Edits to an antibody Fv against a primosomal protein domain

The target is a protein from unclassified Betaproteobacteria, annotated as containing a primosomal protein N' 3' DNA-binding domain; the sequence used here may be a single domain of it.

Target sequence: MFTLEIGQELEFIEPTHTEDGVLIPKGTRVRVGFIMPELLESNVTLVVLSGKLPETLTVPRHIVTVHCRPIQKAG

The site combines strand residues (G33 to I35, N43, T45, V47, T56, T58 and P60) with loop residues (I6, E19, D20, M36, P37, L39 to S42 and E55). The binder is an antibody Fv, numbered sequentially along each chain. Its residues are labelled VH or VL, and unlabelled residues belong to the target.

Starting design: VH: EVQLLESGGGLVQPGGSLRLSCAASGFTFSIYLMSWVRQAPGKGLEWVSAISGRRGNTYYADSVKGRFTISRDNSKNTLYLQMNSLRAEDTAVYYCAKDQGFFDYWGQGTLVTVSS VL: DIQMTQSPSSLSASVGDRVTITCRASQSIGLYLNWYQQKPGKAPKLLIYAADLLESGVPSRFSGSGSGTDFTLTISSLQPEDFATYYCQQGYGSFPYTFGQGTKVEIK

Predicted complex (target, then binder):
């Protein structure tokens, strides 16, 4: 369980479909590009860091909190 | 392509009522916040009201709280603004906007004039 | 409420000039600052969100910077079509949203 913040790097822990039908594979790495921090039902804009998906994705906030985990920095 | 089309503006006397509509297409309407933003002639932009997509929670600027009611019909992809107890200072172009904390798409606006 | 103060209120510049518009928030809003362009008789158009992310289809001569309370919109080489009024807006997630008063950019 984690708190979403702008600039946070995340990884999808299970396959997820966007409302536009784009499949986000398990393991896809993203960065939070935009979120309204106090509005729990807002969408989250994600910047894709890996793979061949569209450059940005927009998904419901709860999808991110359920299907992603923070990336642990190596080093 | 995303389209937002406002209607329902017009001339109304102070104390009167008016209902604005905004027809949305080209995106999954039911999951996005929607906002009304207004602009008095020759003036800047003022946020008026928002409604969440999934739960329908409503939010209002203090200047309109208690007089305006925002609503939506997700089956018709339509946003509404019921405006009661209108005042001269409510005269403005009213824009419908797709809302993510930033407004990525706007309608063309509909003019509301409140005058004796 | 978070007050947004833009400066200048208006400016005149020549085609090719570098133009800078500033926006100051009355309290820290992190990166939750957006910029819009509005031409007479038209709806506003989103240029930049999250302080520095360029909206799709917006020319690369537009850029944003800043965080916290102080933000800047820059047009690196002003074009004739950039004649417009520019607004900043905070999207911090606590309503109400608020806009700056606007900056009118006029071409000399």
């Amino acid at each position: 369980m984690f708190t979403l913040e702008i600039g946070q790097e995340l990884e999808f822990i299970e396959p997820t479909h966007t409302e536009d039908g784009v499949l986000i594979p398990k393991g896809t790495r993203v960065r939070v590009g935009f979120i309204m921090p106090e509005l729990l039902e807002s969408n989250v804009t994600l910047v894709v860091l890996s793979g061949k998906l569209p450059e940005t994705l927009t998904v419901p906030r709860h999808i991110v909190t359920v299907h992603c985990r923070p990336i642990q920095k190596a080093g | 392509e995303v389209q937002l089309l406002e209607s329902g503006g017009g001339l109304v006397q102070p104390g009167g009522s008016l209902r604005l509509s905004c027809a949305a297409s080209g995106f999954t309407f039911s999951i996005y916040l929607m906002s009304w933003v207004r602009q008095a002639p020759g003036k800047g932009l003022e946020w008026v009201s928002a409604i969440s997509g999934r739960r329908g929670n409503t939010y209002y600027a203090d200047s309109v709280k208690g007089r305006f009611t925002i609503s939506r019909d997700n089956s018709k992809n339509t946003l509404y603004l019921q405006m009661n107890s209108l005042r001269a200072e409510d005269t403005a172009v009213y824009y419908c906007a797709k809302d993510q904390g930033f407004f990525d798409y706007w309608g063309q606006g509909t003019l509301v004039t409140v005058s004796s | 409420d978070i007050q947004m103060t833009q400066s200048p209120s208006s400016l005149s510049a020549s085609v090719g000039d570098r133009v800078t518009i500033t926006c100051r928030a009355s309290q820290s809003i992190g990166l939750y600052l957006n910029w819009y362009q509005q031409k007479p008789g038209k709806a506003p158009k989103l240029l930049i969100y999250a302080a520095d992310l360029l909206e799709s289809g917006v020319p690369s001569r537009f850029s944003g910077s800043g965080s916290g309370t102080d933000f800047t919109l820059t047009i690196s080489s002003l074009q004739p079509e950039d004649f417009a009024t520019y607004y900043c807006q905070q999207g911090y997630g606590s309503f109400p949203y608020t806009f700056g008063q606007g900056t009118k950019v006029e071409i000399k």

All structures and effects on binding described here come from a predictive model, not from experiment. Each candidate is made from, and compared with, the best design so far, called the parent. The first parent is the starting design, which the model cannot place on the target with confidence.

The first candidate, VH F102→W in CDR-H3, ranks lower. Neither it nor the parent has a reliable pose, so contacts cannot explain why the larger ring fares worse.

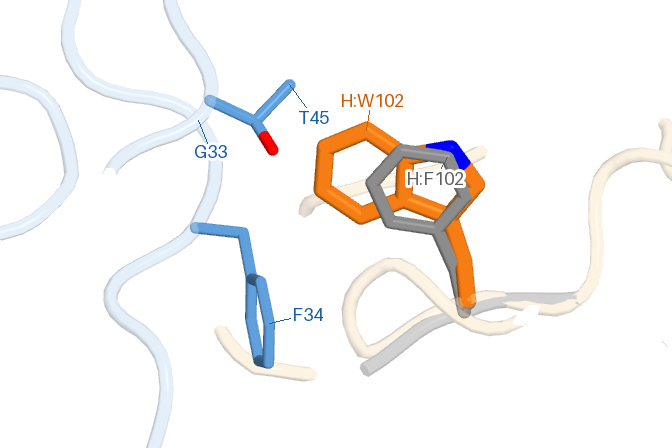
VH F102→W near G33, F34 and T45 in superposed designs, with the old side chain gray, the new one orange and target residues blue. The close-ups each come from a single predicted structure, whose polar contacts are dashed; the discussion ignores those that don't recur across predictions.

VH I31→T, in CDR-H1, is predicted to impair binding. The side chain becomes smaller and more polar, but the placement remains too uncertain to name a lost contact.

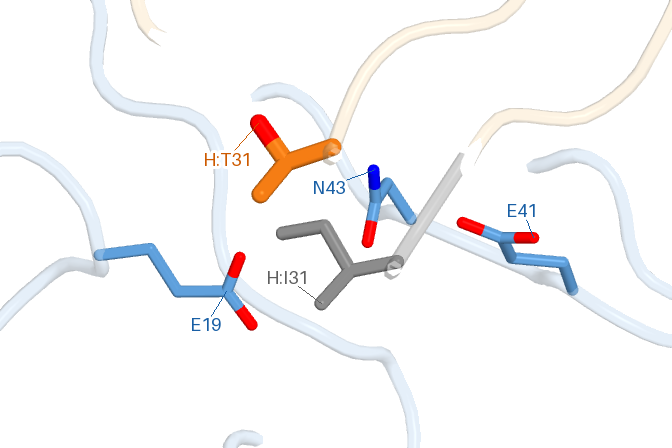
VH I31→T with E19, E41 and N43.

With VH Y32→R, in the same loop, predicted binding is weaker. Trading an aromatic ring for a flexible positive charge again leaves the pose unresolved.

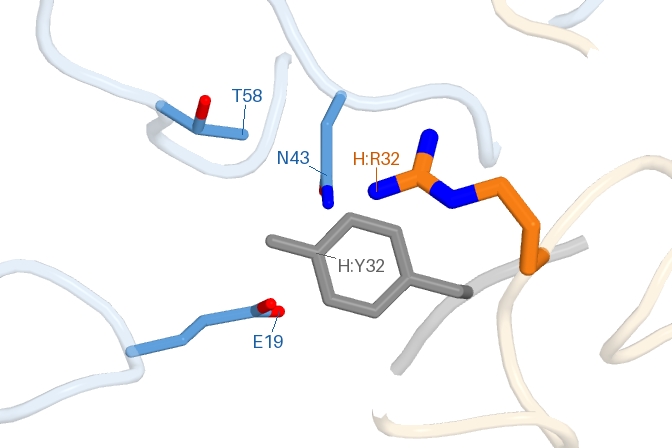
VH Y32→R with E19, N43 and T58.

VL P96→L, in CDR-L3, comes out ahead in the prediction and becomes the parent. The Fv now has a pose that can be read, although the leucine itself makes no consistent contact with the target. Removing proline's backbone constraint may let the loop settle differently, but the contacts do not establish this.

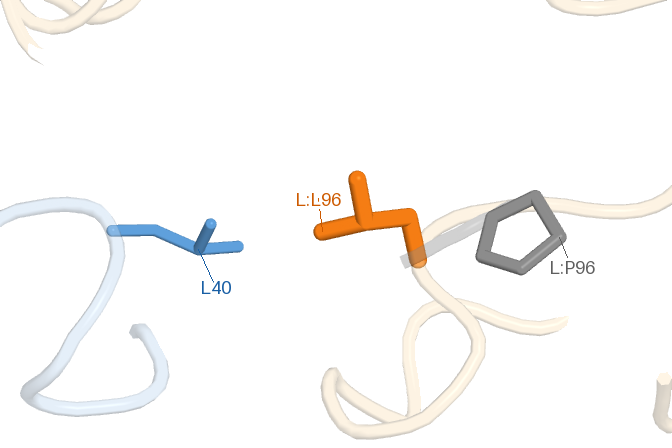
VL P96→L near L40, with the designs superposed.

The next candidate combines VH I31→T with VL L53→F and ranks far lower. In the parent, VH I31 lies against E19 and hydrogen-bonds through its backbone to N43, while VL L53 in CDR-L2 rests on G33. The candidate has no dependable pose. A glycine lets a partner approach closely, so a rigid ring may fit poorly there, though either edit could be responsible.

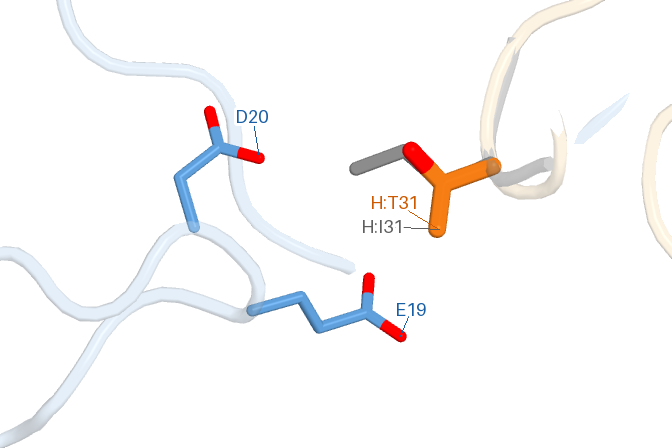
VH I31→T beside E19 and D20, with the designs superposed.

VL Y32→F, in CDR-L1, is predicted to impair binding severely. The tyrosine packs against I6 and F34 and forms a hydrogen bond to the backbone of I35; with phenylalanine, the model is no longer sure where the Fv sits. Only the hydroxyl has been removed, which suggests that it helps fix the ring on this hydrophobic patch.

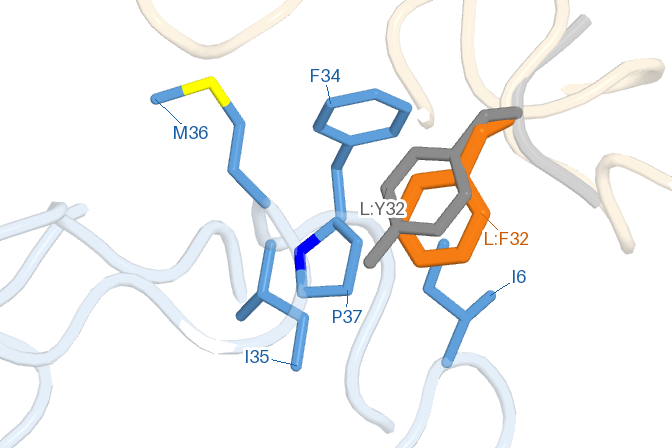
VL Y32→F with I6, F34, I35, M36 and P37.

Together, VH Y32→W and VH F102→L come out far behind in the prediction. The parent sets VH Y32 against T58 and VH F102 against F34, whereas the candidate cannot be placed reliably. Tryptophan may crowd the first position, and leucine gives up the aromatic pairing at the second, but their effects cannot be separated.

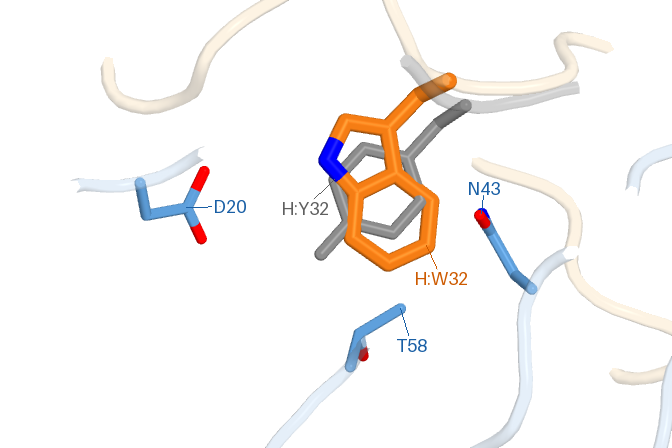
VH Y32→W near D20, N43 and T58, with the designs superposed.

Predicted binding is much weaker with VH Y32→L and VH Q100→W. Both original residues meet T58, the tyrosine by packing and the glutamine by a hydrogen bond, and the pose becomes uncertain without them. The pair makes the surface facing this threonine more hydrophobic, which plausibly suits its hydroxyl poorly.

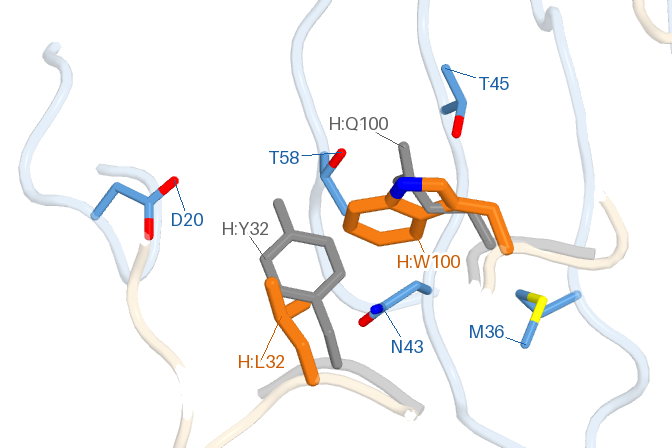
VH Y32→L and VH Q100→W near D20, M36, N43, T45 and T58, with the designs superposed.

VH F102→Y is predicted to improve binding and is carried forward. The ring keeps its contact with F34 and now also packs against T45 and hydrogen-bonds to it. Elsewhere, VH Y32 gains packing against D20. Tyrosine appears to suit a spot where an aromatic residue adjoins a polar one: it preserves the shape of phenylalanine and adds a hydroxyl, without the bulk of the tryptophan tried earlier.

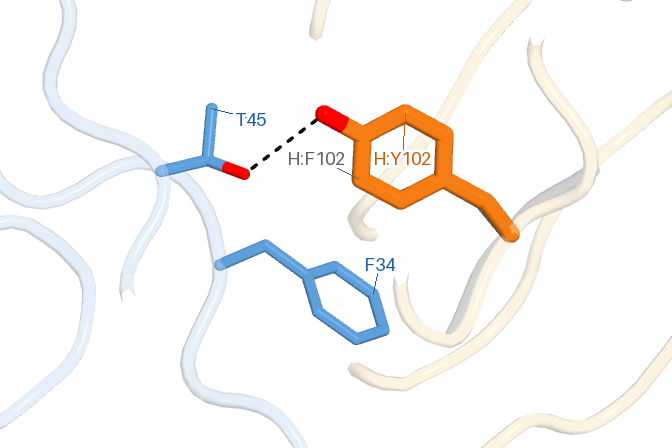
VH F102→Y with F34 and T45.

The candidate with VH G101→R ranks far lower. Where glycine only grazes F34 and M36, arginine packs against F34, M36 and P37 and hydrogen-bonds to the backbone of I35. VH Q100 also gains a hydrogen bond to T45, while VL Y49 reaches V47 and VL L53 reaches R31. However, the hydrogen bonds from VH I31 to N43 and from VH Y102 to T45 disappear, as does the packing of VH Y32 on D20. The long, charged side chain seems to win its contacts by displacing better ones.

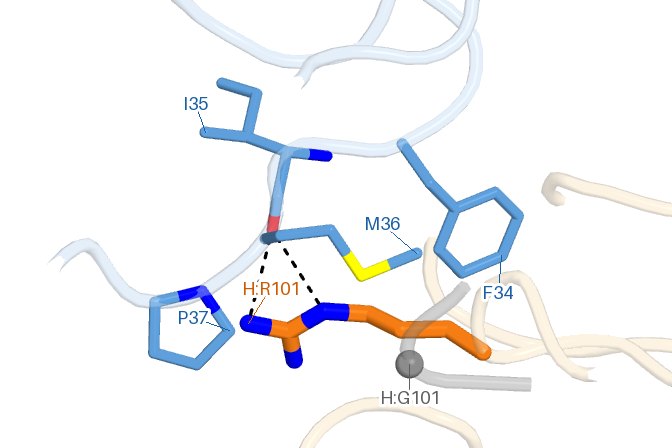
VH G101→R with F34, I35, M36 and P37.

VH D99→R, also in CDR-H3, falls far behind in the prediction. The aspartate makes only glancing contact with M36, yet the larger, oppositely charged residue leaves no trustworthy pose. So slight a contact hardly accounts for the result, and a role in shaping the loop is possible.

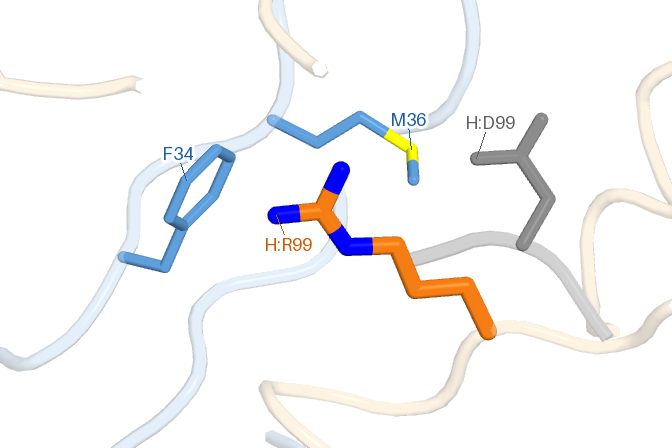
VH D99→R near F34 and M36, with the designs superposed.

VH D99→E likewise gives much weaker predicted binding. The glutamate has no persistent target contact, and the interface shifts around it. VH L33 leaves L40, VH G53 loses its backbone hydrogen bond to E41, and VH R54 exchanges its salt bridge with E41 for a hydrogen bond to that residue's backbone. New contacts from VH R55 to E41 and VH Q100 to T45 do not compensate. Since the charge is retained, the short reach of aspartate probably matters, consistent with the arginine result.

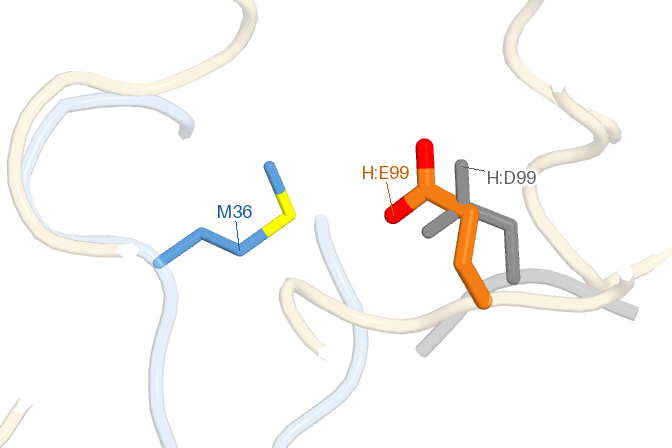
VH D99→E with M36.

Pairing VH Y59→H with VL L53→N is predicted to impair binding greatly. In the parent, VH Y59 of CDR-H2 packs on L40 and hydrogen-bonds to the backbone of L39, and VL L53 covers G33. The candidate has no settled pose. Histidine may be too short for that hydrogen bond and asparagine too polar for the packing, but neither edit is tested alone.

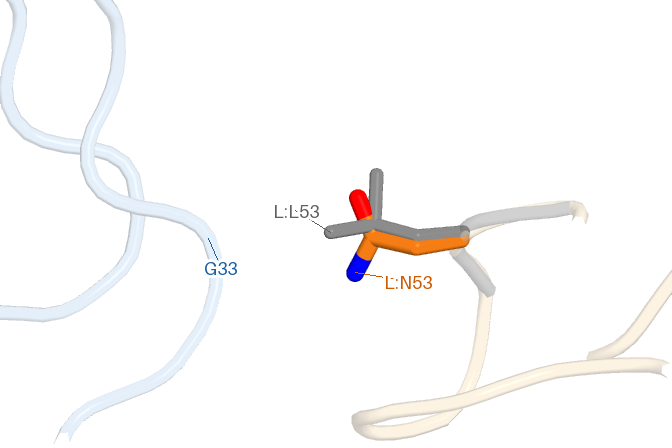
VL L53→N beside G33, with the designs superposed.

VL Y32→R with VL A50→V ranks much lower. The arginine still touches I6 but lacks the tyrosine's packing on F34 and its bond to the I35 backbone. The valine meets G33, where alanine met F34. VL L31 also loses I6, and VH L33 loses L40. Both edited positions thus let go of F34, a likely cause of the decline, though the share of each is unknown.

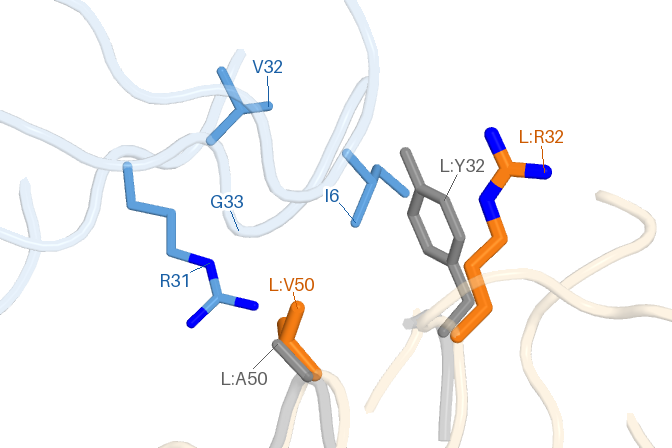
VL Y32→R and VL A50→V near I6, R31, V32 and G33, with the designs superposed.

VH L33→A with VL G91→A comes out far ahead in the prediction, and both edits enter the parent. VH A33 gives up the leucine's contact with M36 but stays on L40, which now also packs against VH A50 and VH S52. VL A91 packs on F34, whereas glycine only brushed P37, and VL A50 gains I6. A hydrogen bond from VH Y32 to T58 is lost. The smaller VH side chain may let L40 sit deeper while the added VL methyl fills space beside F34, but the gain belongs to the pair.

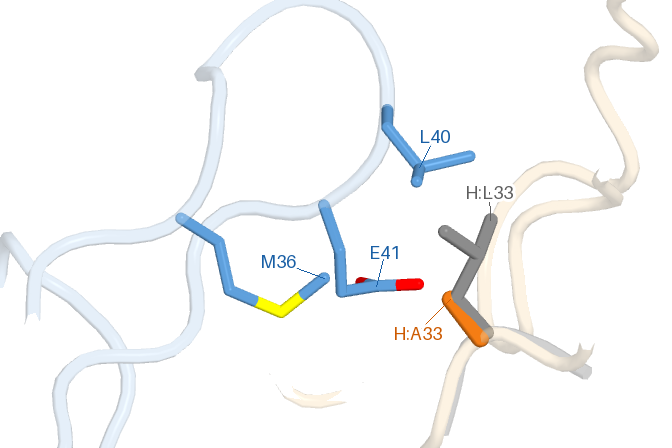
VH L33→A with M36, L40 and E41.

On this parent, VH I31→T gives weaker predicted binding. Threonine keeps the packing on E19 and adds a hydrogen bond to it, but the backbone bond to N43 is lost. Isoleucine may hold the loop in a better position, in keeping with the lower ranking of each earlier candidate that carried this edit.

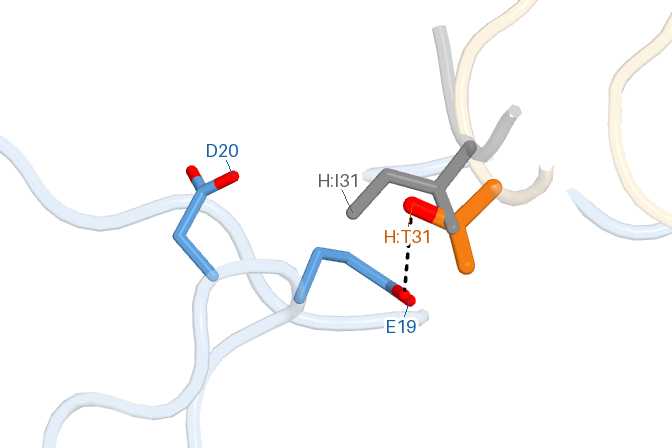
VH I31→T with E19 and D20.

The best design overall carries VH L33→A, VH F102→Y, VL G91→A and VL P96→L. It ranks far higher than the starting design, and its interface is predicted with confidence.

Final design: VH: EVQLLESGGGLVQPGGSLRLSCAASGFTFSIYAMSWVRQAPGKGLEWVSAISGRRGNTYYADSVKGRFTISRDNSKNTLYLQMNSLRAEDTAVYYCAKDQGYFDYWGQGTLVTVSS VL: DIQMTQSPSSLSASVGDRVTITCRASQSIGLYLNWYQQKPGKAPKLLIYAADLLESGVPSRFSGSGSGTDFTLTISSLQPEDFATYYCQQAYGSFLYTFGQGTKVEIK

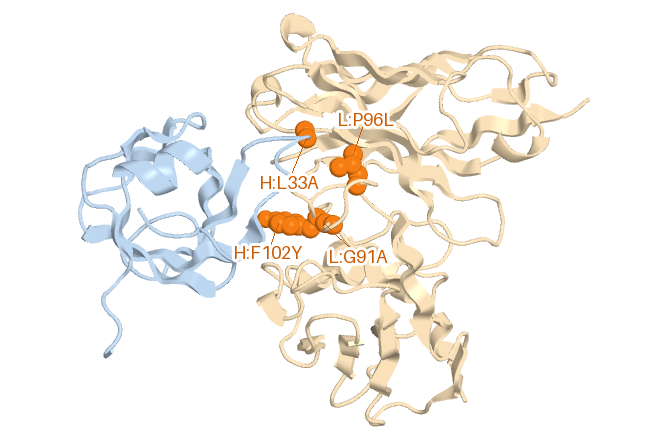
The final complex, with the target pale blue, the binder pale orange and side chains that differ from the start as orange spheres.

Against this target, the predictions favor close packing around F34 and L40, bordered by polar contacts. F34 is met by tyrosines at VH 102 and VL 32 and by alanines at VL 50 and VL 91. Both tyrosines rank above phenylalanine, although the bond from VL Y32 to the I35 backbone gives way to packing in the final model. L40 is surrounded by the small VH A33, A50 and S52 and the aromatic VH Y59 and VL Y97. Leucines at VL 31, 53 and 96 cover I6, G33 and P37, respectively.

At the polar border, VH R54 forms salt bridges with E19 and E41, VH T28 and Y32 hydrogen-bond to D20, and VH Q100 to T58, though these assignments rest mainly on the modelled pose. Isoleucine is preferred to threonine at VH 31. The predictions disfavor longer side chains at VH D99 and G101, tryptophan at VH 102, and every tested replacement of Y32 in either chain, some tried only in pairs. They also favor preserving the existing fit over adding contacts that displace it.